The target was an eRF1 domain-containing protein from the TACK group.

Target sequence: MGAVKKLVLADTMLRETSDEKRLQIEALMKEVERKGGRIIVVSTGHEAGAKLLALGGVAALLRFAQR

Starting binder: SLILPVKDLEGRDVNLELPPLAPSAPPPPPSPVERGFMRRVRRLRRRGILTIASREEYRDANVIFSMGLPLYRRVMRRRRRSGGEEEEEQ

Predicted complex (target, then binder):
């Protein structure tokens, strides 16, 4: 897996973020769409979403990476 | 309004202005950037590319984030790892 298979976003990144962040996230979403990946939104009201937000609100899921 | 320092996608500290705890006024209209962004979000959702996490996906994500598995990294900075080094992209 050389490409992002899933992009995981905290829900606050969709609703309550700056326009600068929106443009950055949109570029990532375009790249994921281009490569046939998926985008998963998680709620920051859940522990997983809160952890994601603490990491920056955006994460990429890759398969096991060691070659 | 409440101002809260948070981190952006690159890990830089920024001040985030939060709405009041009890929002009694209507929210301001979205900017052109936000509107275009949300249009893309809705389009991707309609096409099945963007989905809201199911209960099973929340459980799986919570396990992965709690365990610090190397499958996740911050997208906007050099790849973050929790034990080993992971370098899959240019």
């Amino acid at each position: 897996m050389g490409a992002v298979k899933k992009l995981v976003l905290a829900d606050t990144m969709l609703r309550e973020t700056s326009d600068e962040k929106r443009l950055q996230i949109e570029a990532l979403m375009k790249e994921v769409e281009r490569k046939g990946g998926r985008i998963i939104v998680v709620s920051t009201g859940h522990e997983a979403g809160a952890k994601l937000l603490a990491l920056g609100g955006v994460a990429a899921l890759l398969r096991f990476a060691q070659r | 309004s409440l101002i809260l320092p948070v981190k952006d996608l690159e890990g830089r500290d920024v001040n985030l202005e939060l709405p009041p705890l009890a929002p009694s006024a209507p929210p301001p209209p979205p900017s052109p950037v936000e509107r275009g962004f949300m249009r893309r979000v809705r389009r991707l959702r309609r096409r099945g590319i963007l989905t809201i996490a199911s209960r099973e996906e929340y459980r799986d994500a919570n396990v992965i984030f709690s365990m610090g598995l190397p499958l996740y990294r911050r997208v906007m900075r050099r790849r973050r790892r929790s034990g080993g080094e992971e370098e899959e992209e240019q």

All structures here were computed, and every statement about binding is a prediction drawn from them rather than a measurement.

The first mutant combined N to P at position 15, in the binder's second strand, with G to A at position 68, in its second helix. Predicted binding was stronger than for the starting design. Neither position held a steady target contact before or after, but the pose shifted: binder A53 now packed against target I40, binder L69 against target A54, and binder N62 hydrogen-bonded to target E47. Proline restricts the backbone and alanine suits a helix better than glycine, so either may have helped indirectly. Both substitutions were kept, and this mutant became the reference, the design on which further mutants were built and against which they were judged.

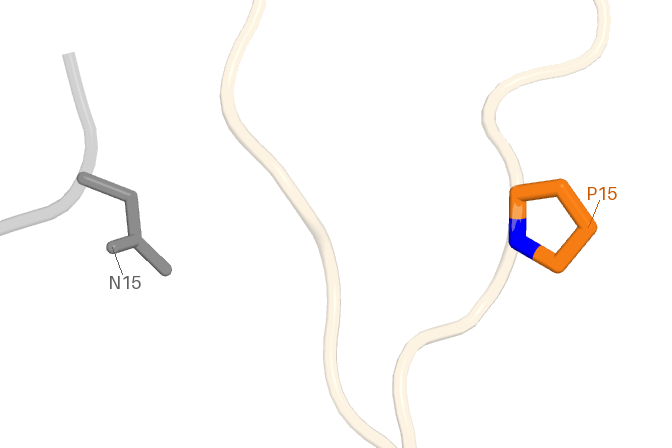
N to P at position 15, with the old binder laid onto the new pose, the old side chain gray and the new one orange; target residues, blue in the close-ups, are too distant to appear here. Here and below, any dashes link polar atoms that lie close in one sampled model; the description keeps to bonds found in a majority of the models.

With R to I at position 47 and A to S at position 53, predicted affinity decreased sharply. No reliable placement on the target emerged. In the reference, R47 of the binder's first helix formed a salt bridge with target E33, while loop residue A53 lay against target I40 and made a backbone hydrogen bond to target V41. Isoleucine cannot pair with an acid, and serine brings a hydroxyl to a nonpolar contact, but their effects could not be separated.

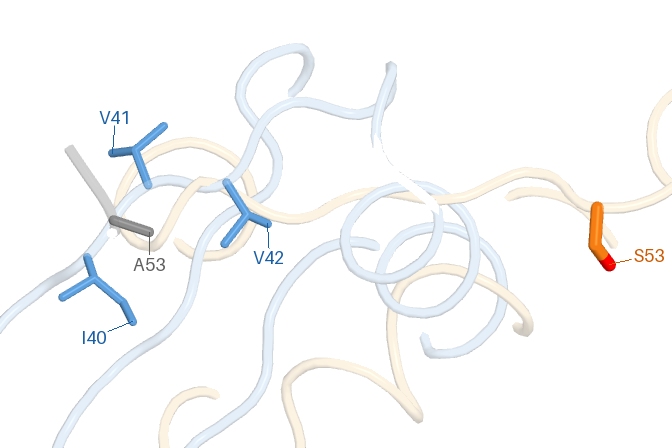
A to S at position 53, with the mutant laid onto the reference pose beside target I40, V41 and V42.

I to R at position 49 left predicted binding about the same. This binder loop residue kept its backbone hydrogen bond to target I39, and the arginine added packing on target E33 and hydrogen bonds to the backbone of E33 and G37. Elsewhere, binder T51 gained a hydrogen bond to target R38, but binder Y58 stopped packing on target S43 and binder E34 came near the like-charged target D19. Gains and losses may have cancelled, and the reference was retained.

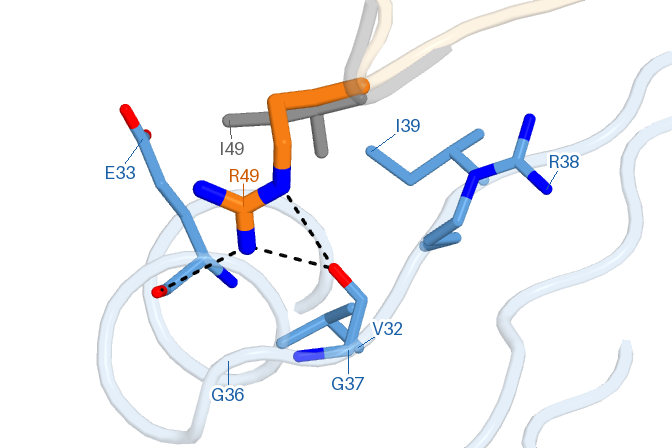
I to R at position 49, among target V32, E33, G36, G37, R38 and I39.

The modelled interaction got weaker with E to D at position 57 and Y to F at position 72, both in the binder's second helix. The shorter aspartate preserved the salt bridge to target K6 and the packing on target I40. Phenylalanine still lay against target L55 but lacked the hydroxyl that had bonded to its backbone. Binder N62 also lost its hydrogen bond to target E47. The missing hydroxyl was a plausible cause, although neither substitution was tested alone.

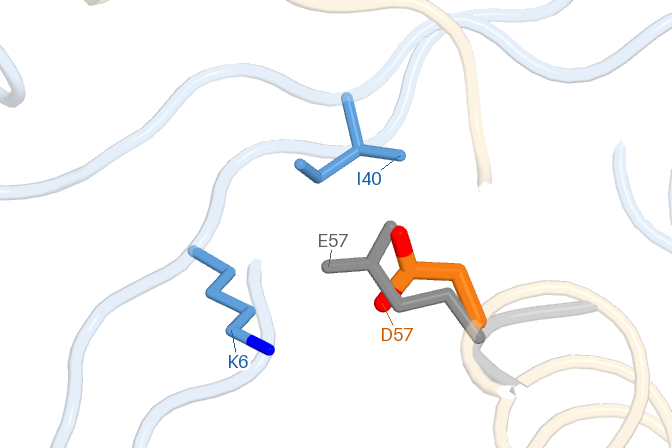
E to D at position 57, beside target K6 and I40.

Y to E at position 58, also in the second helix, made little difference to predicted affinity, and the reference stayed. The tyrosine had rested against target V42, S43 and H46 and hydrogen-bonded to the backbone of S43. Glutamate touched only H46, but formed a hydrogen bond with it. A new polar contact apparently could make up for the lost ring.

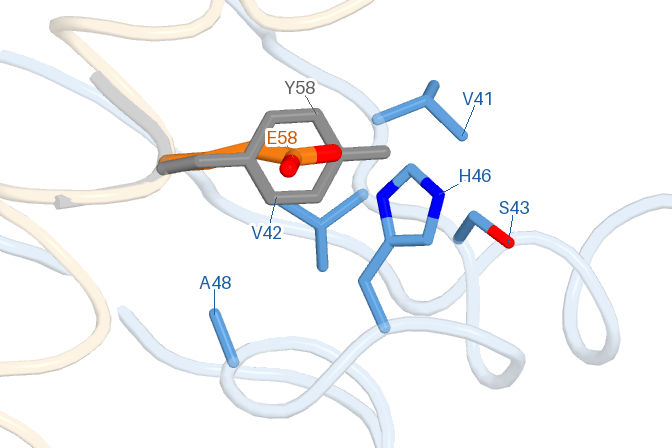
Y to E at position 58, with target V41, V42, S43, H46 and A48.

For Y to F at position 58, predicted binding was much weaker. The pose shifted, and the ring left target S43 and H46 to sit among target V8, V42, A48 and L52. Binder E57 came away from target I40, and binder N62 from target E47 and A48. Since tyrosine and glutamate both served where phenylalanine did not, a hydrogen-bonding side chain probably helped hold this helix in position near the target's S43–H46 loop.

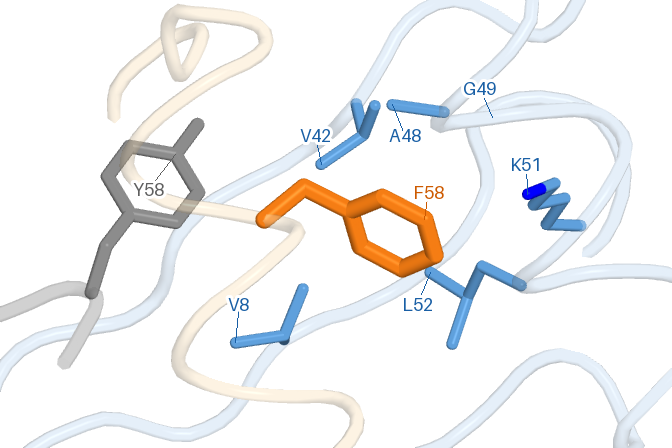
Y to F at position 58, with the old binder laid onto the new pose, near target V8, V42, A48, G49, K51 and L52.

T to F at position 51 made the modelled interaction far weaker, leaving no trustworthy pose. In the reference, this residue of the binder's third strand paired with target I39 and V41 through backbone hydrogen bonds. Phenylalanine has the same backbone groups, so those contacts alone did not explain the loss. A bulky ring replacing a small, strand-favoring threonine may have crowded the pairing.

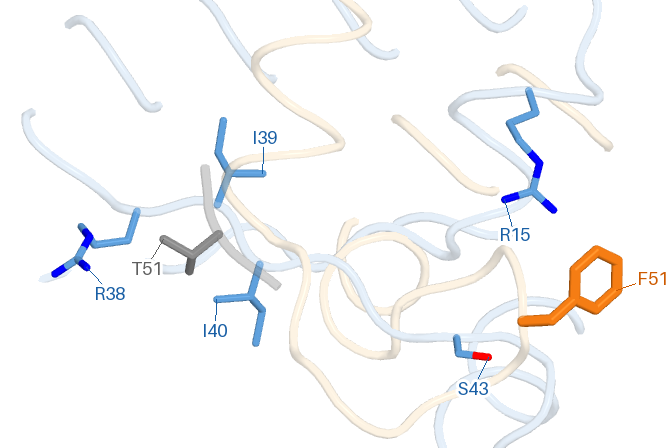
T to F at position 51, with the mutant laid onto the reference pose near target R15, R38, I39, I40 and S43.

Predicted affinity decreased with S to Q at position 66. The serine, in the binder's second helix, had packed against target K51 and hydrogen-bonded to it, whereas glutamine found no lasting partner. The pose moved, and the bond between binder N62 and target E47 disappeared. Glutamine is also polar, so its greater length was the likelier problem.

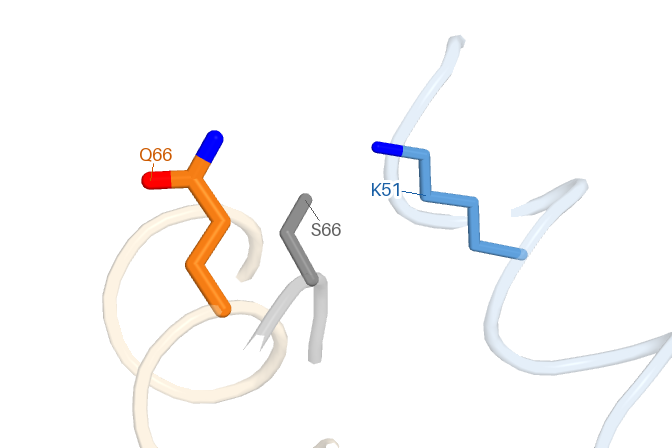
S to Q at position 66, beside target K51.

R to N at position 40 gave much weaker predicted binding. From the binder's first helix, the arginine had stretched along target E26, M29 and K30 and formed salt bridges with target E26 and E33, despite the nearby positive charge of K30. Short, neutral asparagine only grazed this surface. The pose shifted, and the hydrogen bonds from binder N62 and S66 to target E47 and K51 were lost too. Both reach and charge seemed to matter.

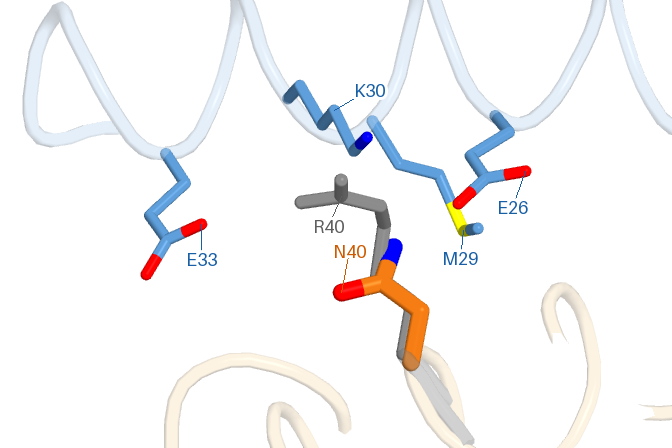
R to N at position 40, facing target E26, M29, K30 and E33.

After F to V at position 37, in the same helix, the modelled interaction was weaker. The ring had covered target L14, R22, I25 and M29, while valine reached only R22 and E26. Binder R40 also lost its packing on target M29, and binder E57 its salt bridge to target K6. Valine was probably too small to fill this largely hydrophobic patch, and it is also less suited to a helix.

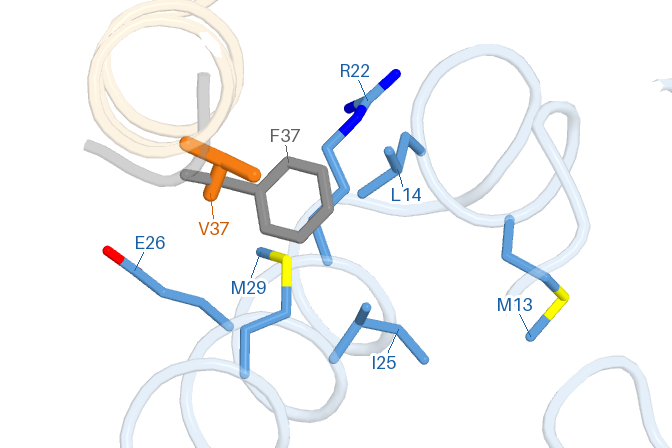
F to V at position 37, with target M13, L14, R22, I25, E26 and M29.

A mutant carrying R to K at position 47 and F to M at position 65 showed a large decrease in predicted affinity. Lysine maintained the salt bridge with target E33. In the binder's second helix, F65 had nestled among target V8, K51, L52, L55 and A59, but methionine retained only L52 and L55. The pose shifted, breaking the links from binder E57 to target K6 and from binder N62 to target E47. The contacts pointed toward poorer filling of the hydrophobic pocket, though a contribution from lysine could not be excluded.

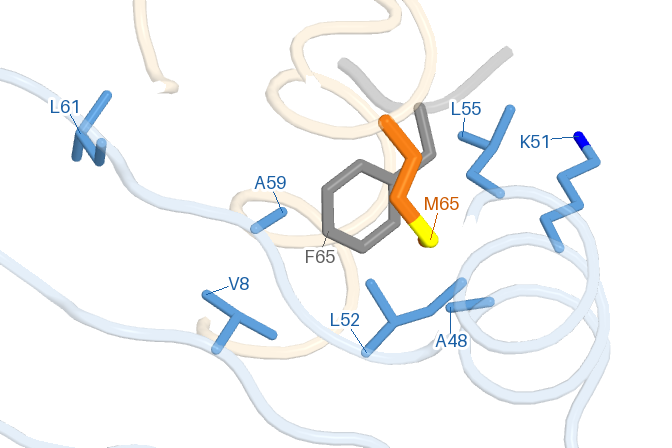
F to M at position 65, among target V8, A48, K51, L52, L55, A59 and L61.

Predicted binding was far weaker for R to H at position 47, and the binder could not be placed with confidence. Histidine is shorter than arginine and mostly uncharged at neutral pH, so it probably could not sustain the salt bridge to target E33. Unlike the earlier mutants at this position, this one carried no other substitution, showing that the prediction was sensitive to position 47 itself.

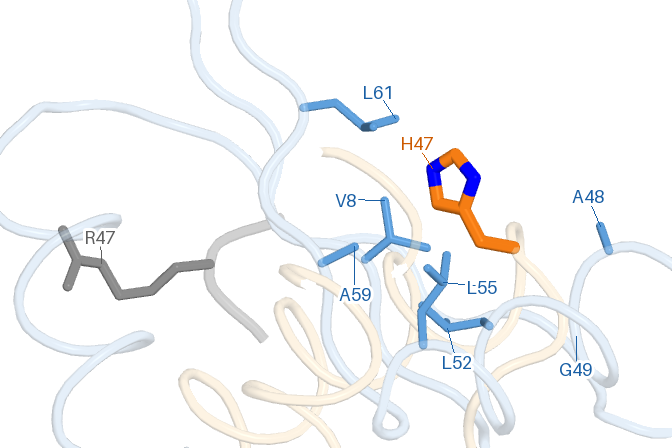
R to H at position 47, with the mutant laid onto the reference pose and target V8, A48, G49, L52, L55, A59 and L61 drawn.

With R to W at position 40, the modelled interaction got much weaker. No dependable pose was found. Tryptophan offers ample surface for packing but cannot replace the arginine's salt bridges to target E26 and E33. Together with the asparagine mutant, this suggested that the site needed a long, positively charged side chain and that bulk was no substitute.

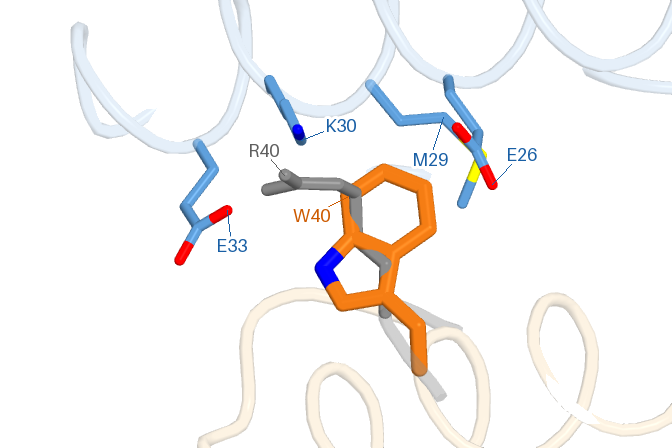
R to W at position 40, near target E26, M29, K30 and E33.

M to W at position 38, in the binder's first helix, decreased predicted affinity. Methionine had scarcely reached target L14, and tryptophan did pack against it. However, binder A53 lost contact with target I40, binder I64 lost contact with target L61, and binder E34 approached the like-charged target D19. The larger ring may have won its local contact at the expense of the wider fit.

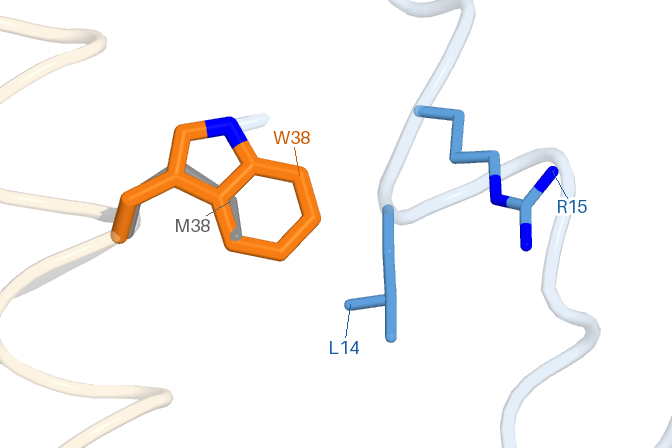
M to W at position 38, beside target L14 and R15.

For I to R at position 52, in the binder's third strand, predicted affinity increased greatly. Both side chains made only marginal contact with target V41, so local contacts did not explain the gain. The pose shifted, and although binder Y58 stopped packing on target S43, the binder's second strand gained new contacts: its V14 packed on target L61, and its P15 packed on target L62 and formed a backbone hydrogen bond with it. Arginine may have acted indirectly by favoring this arrangement. This mutant became the reference.

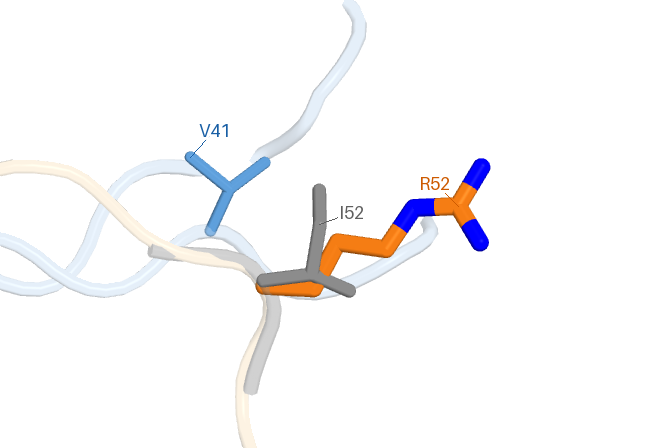
I to R at position 52, beside target V41.

Pairing S to A at position 24 with P to S at position 27 left the modelled interaction essentially unchanged. Both lay in the binder loop before the first helix. The hydrogen bond from S24 to target K21 and the packing of P27 on target E16 vanished without replacement, suggesting that these contacts contributed little. Neither substitution was carried forward.

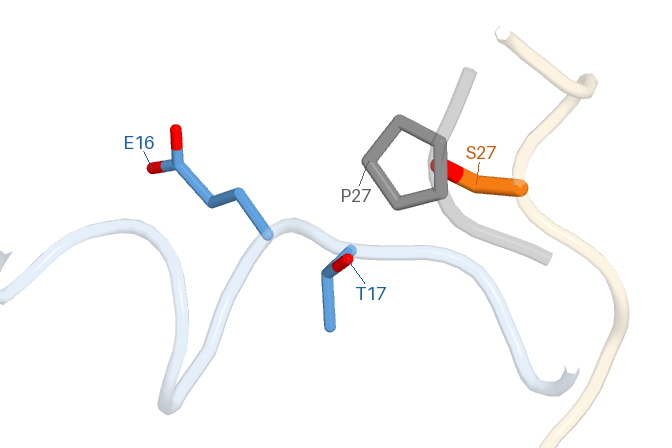
P to S at position 27, near target E16 and T17.

I to R at position 49, now made on the reference containing R52, gave weaker predicted binding. The arginine kept the backbone hydrogen bond to target I39, touched target E33 and bonded to the backbone of target G37, but gave up isoleucine's packing on I39. The pose shifted, and binder V14 and P15 lost their contacts with target L61 and L62. A substitution that had been neutral earlier thus appeared to undo the arrangement gained with R52, and it was dropped.

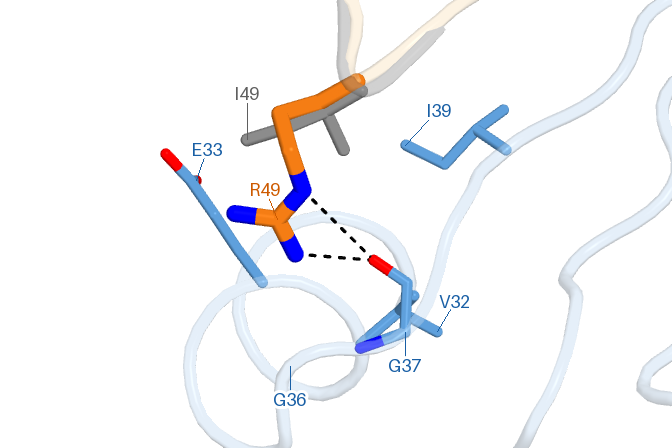
I to R at position 49, with target V32, E33, G36, G37 and I39.

The best design overall carried N to P at position 15, I to R at position 52 and G to A at position 68. Its interface was modelled with confidence, and its predicted binding was much stronger than that of the starting design.

Final binder: SLILPVKDLEGRDVPLELPPLAPSAPPPPPSPVERGFMRRVRRLRRRGILTRASREEYRDANVIFSMALPLYRRVMRRRRRSGGEEEEEQ

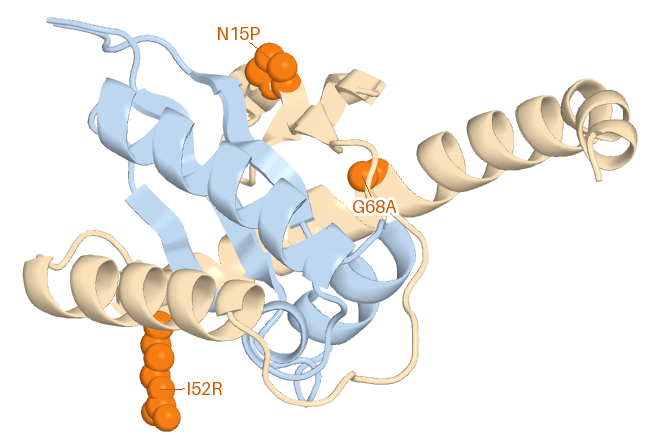
The whole final complex, with the target pale blue, the binder pale orange and the side chains that differ from the start shown as orange spheres.

The predictions favor a binder that meets the target's acidic E26 and E33 with long, positive side chains, here arginines at binder positions 40 and 47. They also favor large hydrophobic residues on both helices: binder F37 against target L14, I25 and M29, and, less certainly, binder F65 among target V8, L52, L55 and A59. Binder position 58 needs a hydrogen-bonding group near target S43 and H46, and position 66 suits a small polar residue beside target K51.

Backbone pairing completes the preferred interface, with binder I49, T51 and A53 along target I39 and V41, and binder P15 and E17 along target L62 and A60. Arginine at binder position 52 and isoleucine at 49 appear to support that arrangement, while loop positions 24 and 27 look tolerant. The predictions argue against neutral replacements for R40 or R47, a small residue at 37, a purely nonpolar ring at 58, and added bulk at 38, 51 or 66, even where a substitution offers a new local contact.